The surface our binder covers on a bacterial YdhG-like domain-containing protein has a cluster of tyrosines at its center, accompanied by prolines and a methionine. Around it lie lysines, an arginine and a histidine. The binder is a helical minibinder of 80 residues.

Here is the target: MNEIDKYIQSFPDEIQEILYKIRGMVKELAPGAEEKMAYGMPGYKTNKRPLIYFAAYKNHIGLYATPEAHDEFKEELSGYKQGKGSVQFPLKCPIPYDLIERIIKFKIEVNKLK

And here is the starting design: SKPYADPTEEEQIALDNLTLAVYALQGKIEQVRQELKDGDITREQAREKIIALFKMFIEEANSEDEIQTVIRMLEEMLAQ

Predicted complex (target, then binder):
């Protein structure tokens, strides 16, 4: 069992479904991405550069993309608690999978252009 | 051209990884502070979690610049 499976399986079933869905998006959109546990959470790189990192907490999912993504999607992210390169998606609300997918797609393209 | 050279590909990669580490660490520290404020953990538990975060980020750093940046963040926190 790889380290990311161990991480995801440490959570209740509801949270596991969310984390596997996010992981599945990354693997489908960027099948060549380096996948590894980093900083206590699943992390992904393309072209050696960070793509996204994500974690589950008691009351939210944390998504960590570099400031480029947060700037690009600032209007759509404005309703969420954010840092400069991080955003929280509350578990009490639907997880915005379409938005997460668009963030991943954007980061894939930015990393190719660098 | 500029008096200072544009960053190399290696320098750009290092900066991107440094940027991720800085903001991930800041976010995780903010999470610990919120747990303390919410009463989910004690002051000593928060201290232990923050120490563990700095150890992890130093151990997993992708560059010497990242290590030095994480150390500087710790020094700033302790000087408050």
């Amino acid at each position: 069992m790889n380290e990311i499976d161990k991480y995801i399986q440490s959570f209740p079933d509801e949270i596991q479904e969310i984390l596997y869905k996010i992981r599945g998006m990354v693997k489908e959109l960027a099948p060549g991405a380096e996948e590894k546990m980093a900083y206590g959470m699943p992390g992904y790189k393309t072209n050696k550069r960070p793509l996204i990192y994500f974690a589950a907490y008691k009351n939210h999912i944390g998504l960590y993309a570099t400031p480029e993504a947060h700037d690009e999607f600032k209007e759509e992210l404005s309703g969420y608690k954010q840092g400069k390169g991080s955003v929280q998606f509350p578990l009490k609300c639907p997880i915005p999978y379409d938005l997460i997918e668009r963030i991943i797609k954007f980061k894939i393209e930015v990393n190719k252009l660098k | 051209s500029k008096p200072y050279a544009d960053p190399t590909e290696e320098e750009q990669i290092a900066l991107d990884n440094l940027t991720l580490a800085v903001y991930a660490l800041q976010g995780k520290i903010e999470q610990v502070r919120q747990e303390l404020k919410d009463g989910d953990i004690t002051r000593e538990q928060a201290r232990e979690k923050i120490i563990a975060l700095f150890k992890m980020f130093i151990e997993e750093a992708n560059s010497e610049d990242e290590i030095q940046t994480v150390i500087r963040m710790l020094e700033e926190m302790l000087a408050q």

Every structure and every effect on binding that we discuss is computed rather than measured. The binder lays its first helix across the site, while its second and third helices and the loop between them gather around the target's Tyr39. Each round makes its substitutions in the best design so far.

We begin with E9Q+A24Y+F57I+A61V. The binder's Phe57 rests on the target's Tyr39, while Glu9 only grazes target Arg49, Ala24 target Met41 and Tyr64, and Ala61 target Tyr39. Does this set help or hurt? It is predicted to hurt badly, and no reliable complex emerges. A tyrosine may be too large for position 24, but any of the substitutions could share the blame.

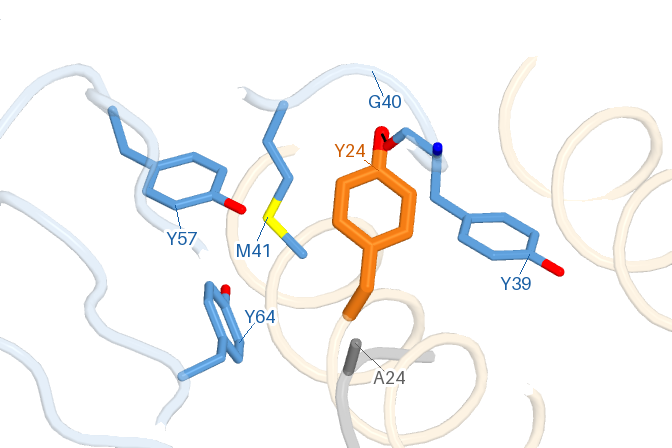
A24Y is shown near target Tyr39, Met41 and Tyr64, with the old side chain gray, the new one orange and the target's residues blue. Only one of the repeated predictions is pictured each time, with dashes for its possible hydrogen bonds; a bond that most other predictions lack is treated as absent in the text.

Now take K28M+D40K. The binder's Lys28 lies against target Met41 and hydrogen bonds to target Tyr57 and the Tyr39 backbone, and its loop residue Asp40 pairs with target Lys58. Where does the variant stand relative to the start? Ahead in predicted binding, so we carry it forward. Met28 nestles against target Met41 and Tyr64, while Lys40 hardly reaches the target. Nonpolar packing may be worth more here than hydrogen bonds from a charged group that must shed water, though the two substitutions are not separated.

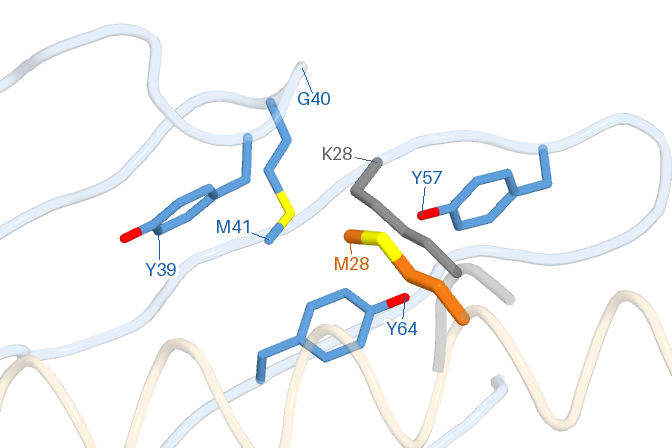
K28M is shown with target Tyr39, Met41, Tyr57 and Tyr64.

The binder's Gln12 brushes target Arg49, and its Asp16 forms salt bridges with target Arg49 and Lys114. Does Q12S+D16K make the binder less effective? Yes, far less by prediction, with no dependable placement on the target. The likely trouble is that Lys16 brings a positive charge to two positive neighbors.

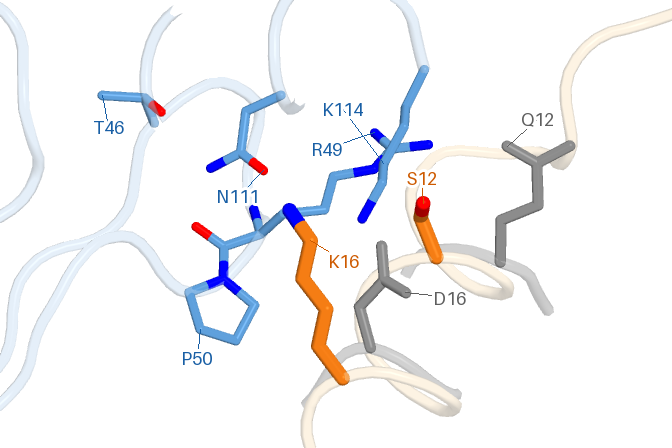
Q12S+D16K is laid onto the earlier design's pose, beside target Arg49, Pro50 and Lys114.

Consider N17D+G27H+M28K+Q31V. In the binder, Asn17 hydrogen bonds to target Lys45 and the Lys48 backbone, Gly27 skims target Ser86, Met28 meets target Met41 and Tyr64, and Gln31 meets target Tyr57 and His60. Does the variant hold on as well as before? No, it is predicted to hold less well. Yet Asp17 pairs with target Lys45, His27 hydrogen bonds to target His60 and Ser86, Lys28 recovers its old bonds, and Val31 still packs. The binder's Leu20 does lose target Tyr64, so the added polar contacts may come at the expense of central packing.

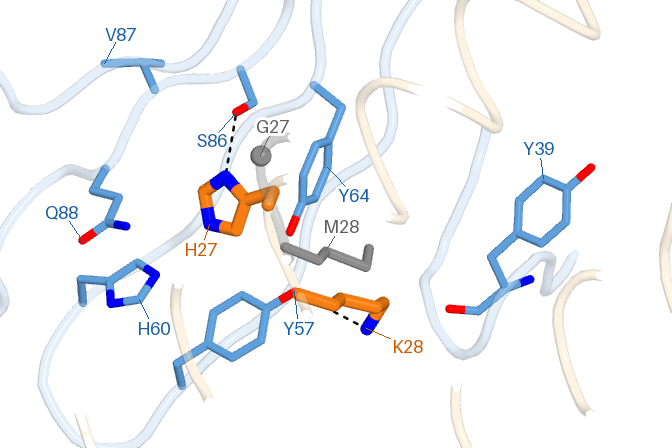
G27H+M28K appears among target Tyr39, Tyr57, His60, Tyr64 and Ser86.

Next comes Q31I+K40D+I67R+M77F. The binder's Gln31 leans on target Tyr57 and His60, hydrogen bonding to the latter. Its Lys40 just reaches target Asn59, and its third-helix Ile67 and Met77 make no lasting contact. Help or hurt? The prediction is that it helps, and this becomes the best design so far. Ile31 keeps both aromatic partners without the hydrogen bond, while the other new residues stay off the target. Elsewhere, binder Gln34 and Asn62 gain hydrogen bonds to target Lys81 and Lys45, respectively. A nonpolar side chain plausibly suits those rings, but the other substitutions could act through the binder's fold or charge.

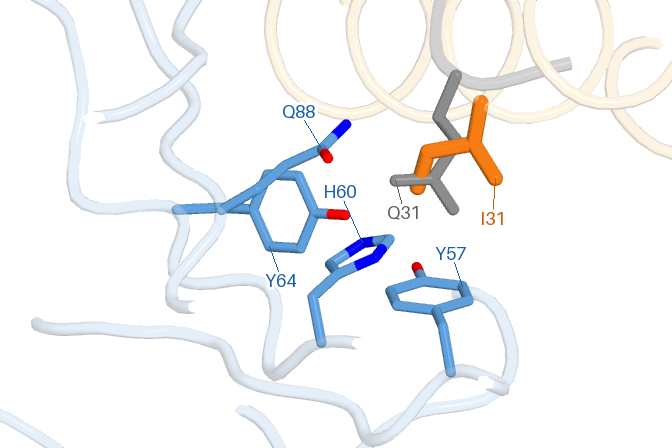
Q31I is shown beside target Tyr57, His60, Tyr64 and Gln88.

Try I13Q+T19M+L20V+F57W. The binder's Leu20 sits among target Tyr39, Pro50, Tyr53, Tyr64 and Thr66. Its Ile13 touches target Lys48 and Arg49, Thr19 target Pro67, and Phe57 target Tyr39. Where does this variant stand against the best design so far? Far behind in predicted binding, without a credible bound arrangement. Valine may be too short to fill leucine's place, and it is less comfortable in a helix, although it is only one suspect.

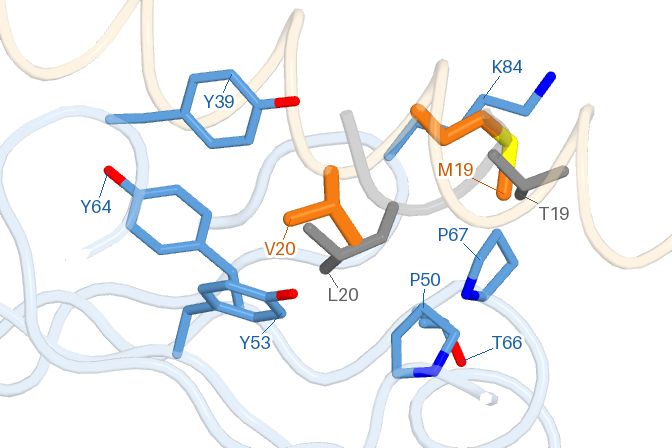
T19M+L20V is shown with target Tyr39, Pro50, Tyr53, Tyr64 and Pro67.

Binder Asp16 and Asn17 make polar links to the target's basic edge, while Ala24 now touches target Tyr64 and Met28 target Met41. Does D16E+N17F+A24I+M28K leave the binder less effective? Yes, much less, as modelled. Glu16 keeps the salt bridges, Phe17 trades hydrogen bonds for packing, Ile24 reaches target Tyr39 and Met41, and Lys28 bonds as it once did. Meanwhile binder Leu20 loses target Tyr39 and Tyr64, suggesting that bulkier neighbors lever the helix out of its seat.

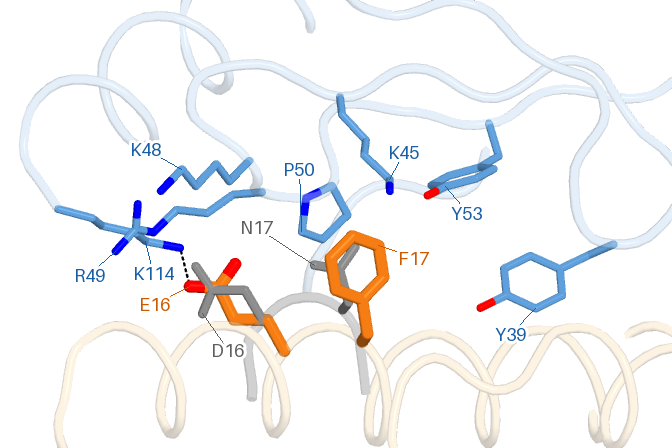
D16E+N17F appears beside target Lys45, Arg49, Pro50 and Lys114.

L20F+E59S changes the binder's leucine in the tyrosine cluster and a glutamate with no regular target partner. Does the variant still hold on as well? Yes, about as well by prediction, so we keep the existing design. Phe20 touches the same target residues as leucine did. This pocket apparently has room for a larger hydrophobic side chain, with no evident reward.

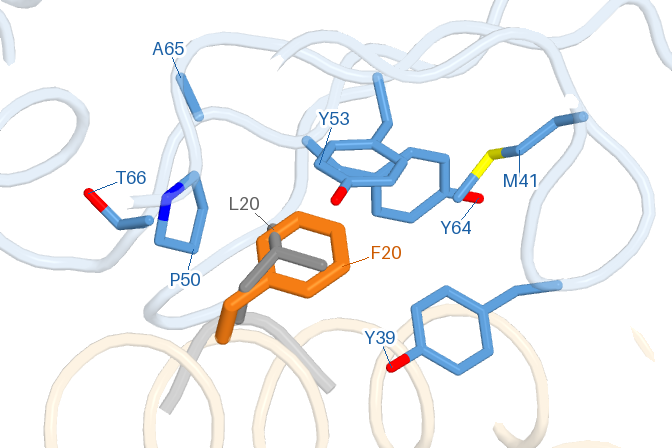
L20F is shown among target Tyr39, Pro50, Tyr53, Tyr64 and Thr66.

What about A24M+G27S+F57V+E60D? Binder Ala24 touches target Tyr64, Gly27 lies near target Ser86, and Phe57 and Glu60 both press on target Tyr39, with Glu60 also bonding to its backbone. Does the change help or hurt? It hurts predicted binding. Met24 spreads across the tyrosine cluster, Ser27 bonds to target Ser86, and Val57 still touches target Tyr39. Asp60 keeps the backbone bond but loses the packing, and binder Asp16 ends up near target Glu68. A looser wrap around target Tyr39 and that meeting of like charges may both contribute.

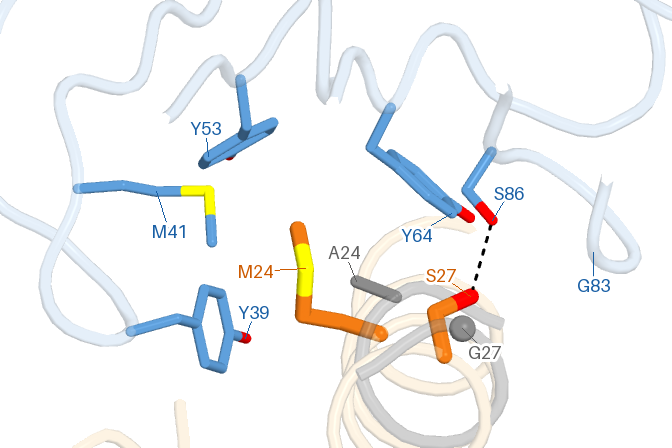
A24M+G27S is shown with target Tyr39, Met41, Tyr53, Tyr64 and Ser86.

In T19I+G27E, we replace the binder's threonine on target Pro67 and its glycine near target Ser86. Where would you place this variant? It is roughly level with the best design so far in computed binding, and is not carried forward. Ile19 stays on the proline, while Glu27 lies against target Tyr64 and hydrogen bonds to target Ser86 and Gln88. Perhaps those bonds only repay the cost of taking a carboxylate out of water.

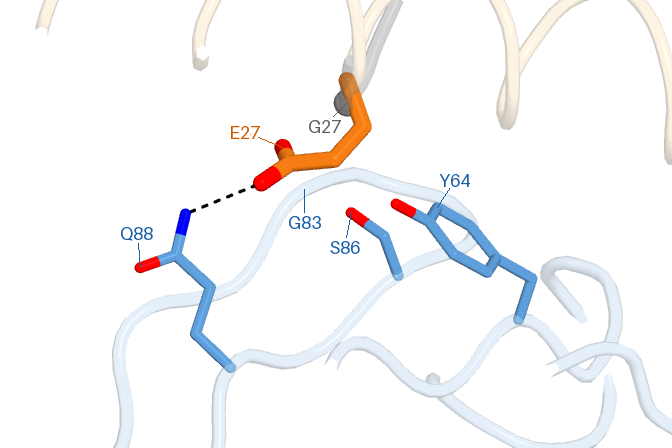
G27E appears beside target Tyr64, Ser86 and Gln88.

Now consider D16E+G27H+E60Q+L74Y. Binder Asp16 pairs with target Arg49 and Lys114, Gly27 skims target Ser86, Glu60 holds target Tyr39, and Leu74 has no steady partner on the target. Is the variant less effective? Yes, it is predicted to bind less well. Glu16 and Gln60 preserve the old contacts, His27 adds hydrogen bonds, and Tyr74 stays clear. However, binder Asn17 loses its hydrogen bonds and Leu20 loses target Tyr64. That Leu20 loss also accompanies the earlier His27 variant, so the ring may be displacing the helix.

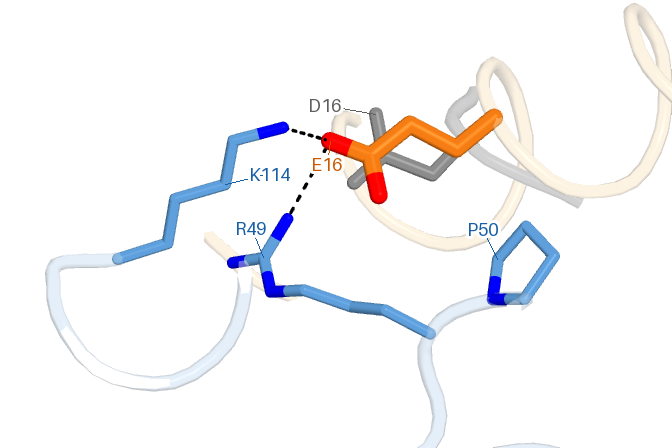
D16E is shown with target Arg49, Pro50 and Lys114.

The binder's Asn17 hydrogen bonds to target Lys45 and the Lys48 backbone, and its Asn62 to target Tyr39 and Lys45. Does N17D+N62S hold on as well as before? Yes, the expected binding is about the same, and the best design so far stays. Asp17 forms a salt bridge with target Lys45, while Ser62 scarcely reaches target Tyr39. A gain may be offsetting a loss, or neither change may matter much.

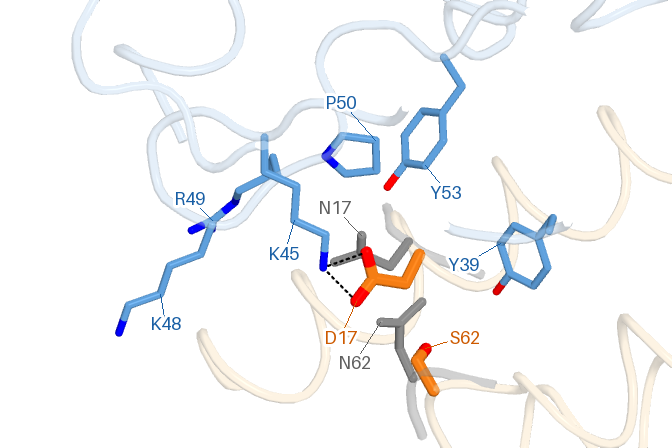
N17D+N62S appears near target Tyr39, Lys45 and Lys48.

Take L20E+G27S+M28R+E66R. Binder Leu20 fills the tyrosine cluster, Gly27 is near target Ser86, Met28 rests on target Met41, and Glu66 hydrogen bonds to target Tyr39. Does it help or hurt? It hurts greatly, according to the prediction. Glu20 remains in the cluster and bonds to target Tyr53, Ser27 adds little, and Arg28 exchanges packing for hydrogen bonds. Arg66 keeps its bond but sits close to target Lys45. Burying an acid and bringing positive charges together are both plausible costs.

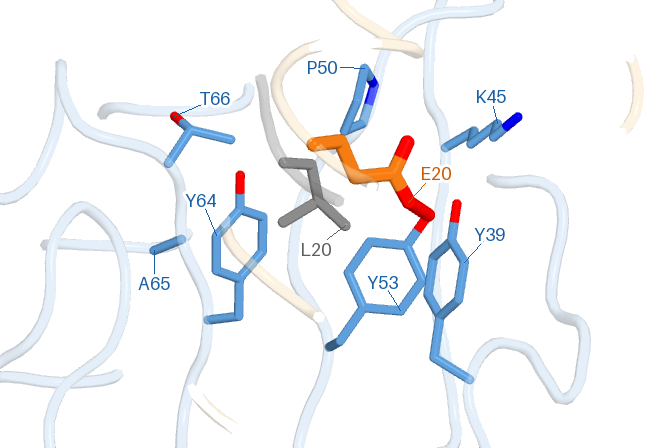
L20E is shown among target Tyr39, Pro50, Tyr53 and Tyr64.

The binder's Tyr23 lies over target Pro67, Lys84 and Gly85, and its Glu60 bonds to the backbone of target Tyr39. Where does Y23Q+E60W stand? Behind the best design so far in modelled binding. Gln23 keeps the same neighbors, and Trp60 covers target Met37, Ala38 and Tyr39 without the backbone bond. Losing that bond, or the broad ring at position 23, could explain the decline.

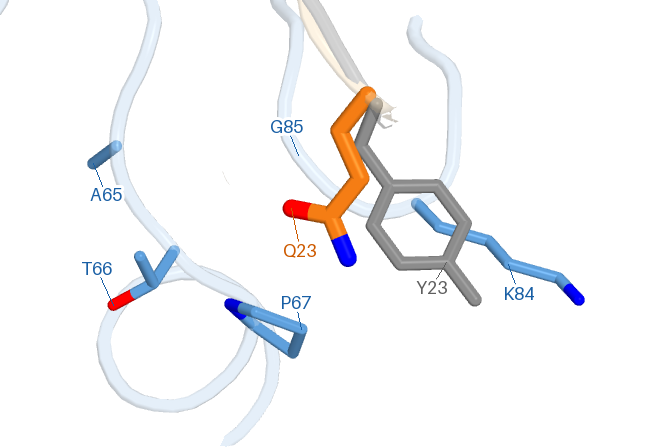
Y23Q appears beside target Pro67, Lys84 and Gly85.

Suppose we make L20T+G27R+I31H+N62W. Along with the central Leu20 and Gly27 near target Ser86, the binder gives up Ile31 on target Tyr57 and His60, and Asn62 bonded to target Tyr39 and Lys45. Does this render it less effective? Yes, far less by computation, and its position on the target becomes uncertain. A small polar threonine probably fills the pocket poorly, though we have no trustworthy contacts to check.

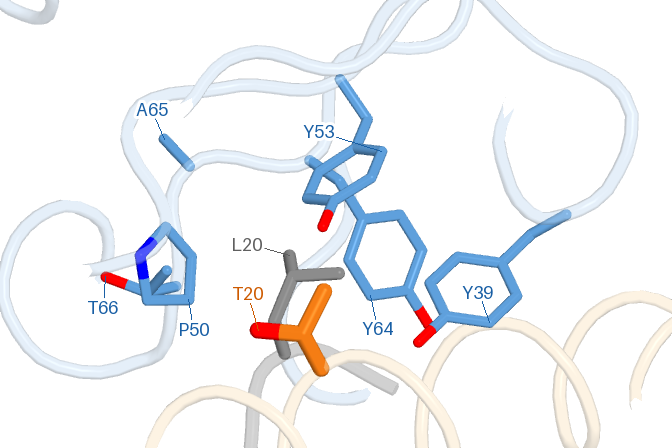
L20T is shown with target Tyr39, Pro50, Tyr53 and Tyr64.

T19F+L20Y+G27K+I31L runs along the binder's first helix, at positions facing target Pro67, the tyrosine cluster, Ser86, and Tyr57 with His60. Does the variant hold on as well? No, its predicted hold is far weaker, with no convincing complex. Since phenylalanine is tolerated at position 20, tyrosine's extra hydroxyl may be hard to accommodate, but the accompanying substitutions could equally be responsible.

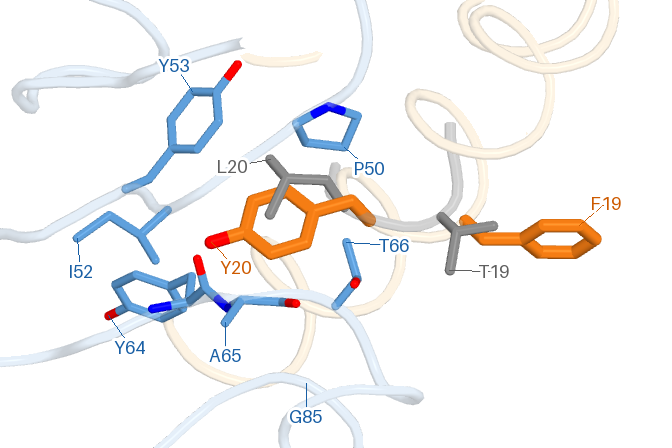
T19F+L20Y is laid onto the earlier design's pose, near target Pro50, Tyr53, Tyr64 and Thr66.

Binder Glu60 and Glu66 both hydrogen bond to target Tyr39, the former through the target's backbone. Does E60R+E66A help or hurt? It is predicted to hurt severely. Arg60 still touches the tyrosine without bonding, Ala66 loses contact, and binder Asn62 drops its bonds to target Tyr39 and Lys45. This suggests that the polar residues around that tyrosine work as a network.

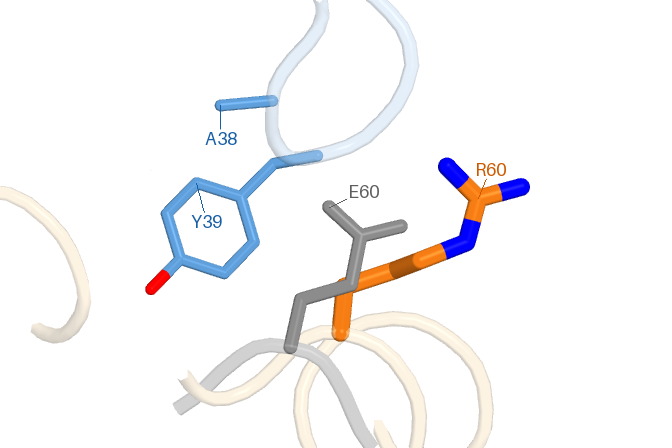
E60R appears beside target Ala38 and Tyr39.

Consider Q12E+I13A+A24G+F57D. Binder Gln12 hydrogen bonds to target Arg49, Ile13 lies along target Lys48 and Arg49, Ala24 touches target Tyr64, and Phe57 target Tyr39. Where does this one stand? Far behind in predicted binding, with no settled way of docking. Stripping away nonpolar surface probably contributes, and glycine may also loosen the first helix.

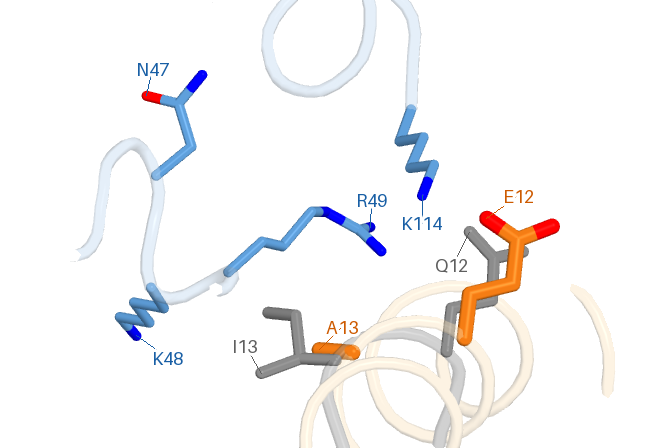
Q12E+I13A is laid onto the earlier design's pose, beside target Lys48, Arg49 and Lys114.

The best design overall comes from the fifth round. It differs from the start by K28M+Q31I+I67R+M77F, with position 40 back at aspartate, and is predicted to bind far better, in a confidently modelled complex.

Its sequence is: SKPYADPTEEEQIALDNLTLAVYALQGMIEIVRQELKDGDITREQAREKIIALFKMFIEEANSEDERQTVIRMLEEFLAQ

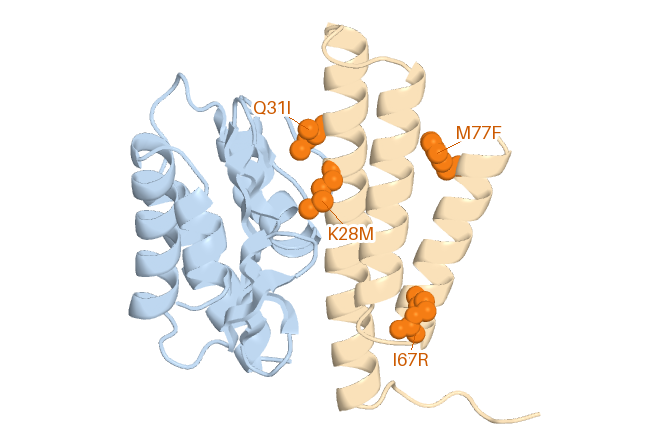
The whole final complex is shown with the target pale blue, the binder pale orange and the side chains that differ from the start as orange spheres.

So what does this target want? At the center, the predictions favor leucine or phenylalanine at binder position 20, supported by Ile13, Tyr23 and a small Ala24. Farther along, they favor nonpolar residues, with Met28 against target Met41 and Ile31 against target Tyr57 and His60, although neither substitution is tested alone. The target's basic edge is best met by an acid at binder position 16 and asparagine or aspartate at 17. Around target Tyr39, the favored arrangement combines packing from binder Phe57 with hydrogen bonds from Glu60 and Glu66.

The cautions also come from combined substitutions. The predictions disfavor positive charge at binder positions 16, 28, 60 and 66, a short or polar residue at 20, and bulky replacements at 24. Above all, they give no reward for extra contacts at the rim when the central leucine loses its packing against the target's tyrosines.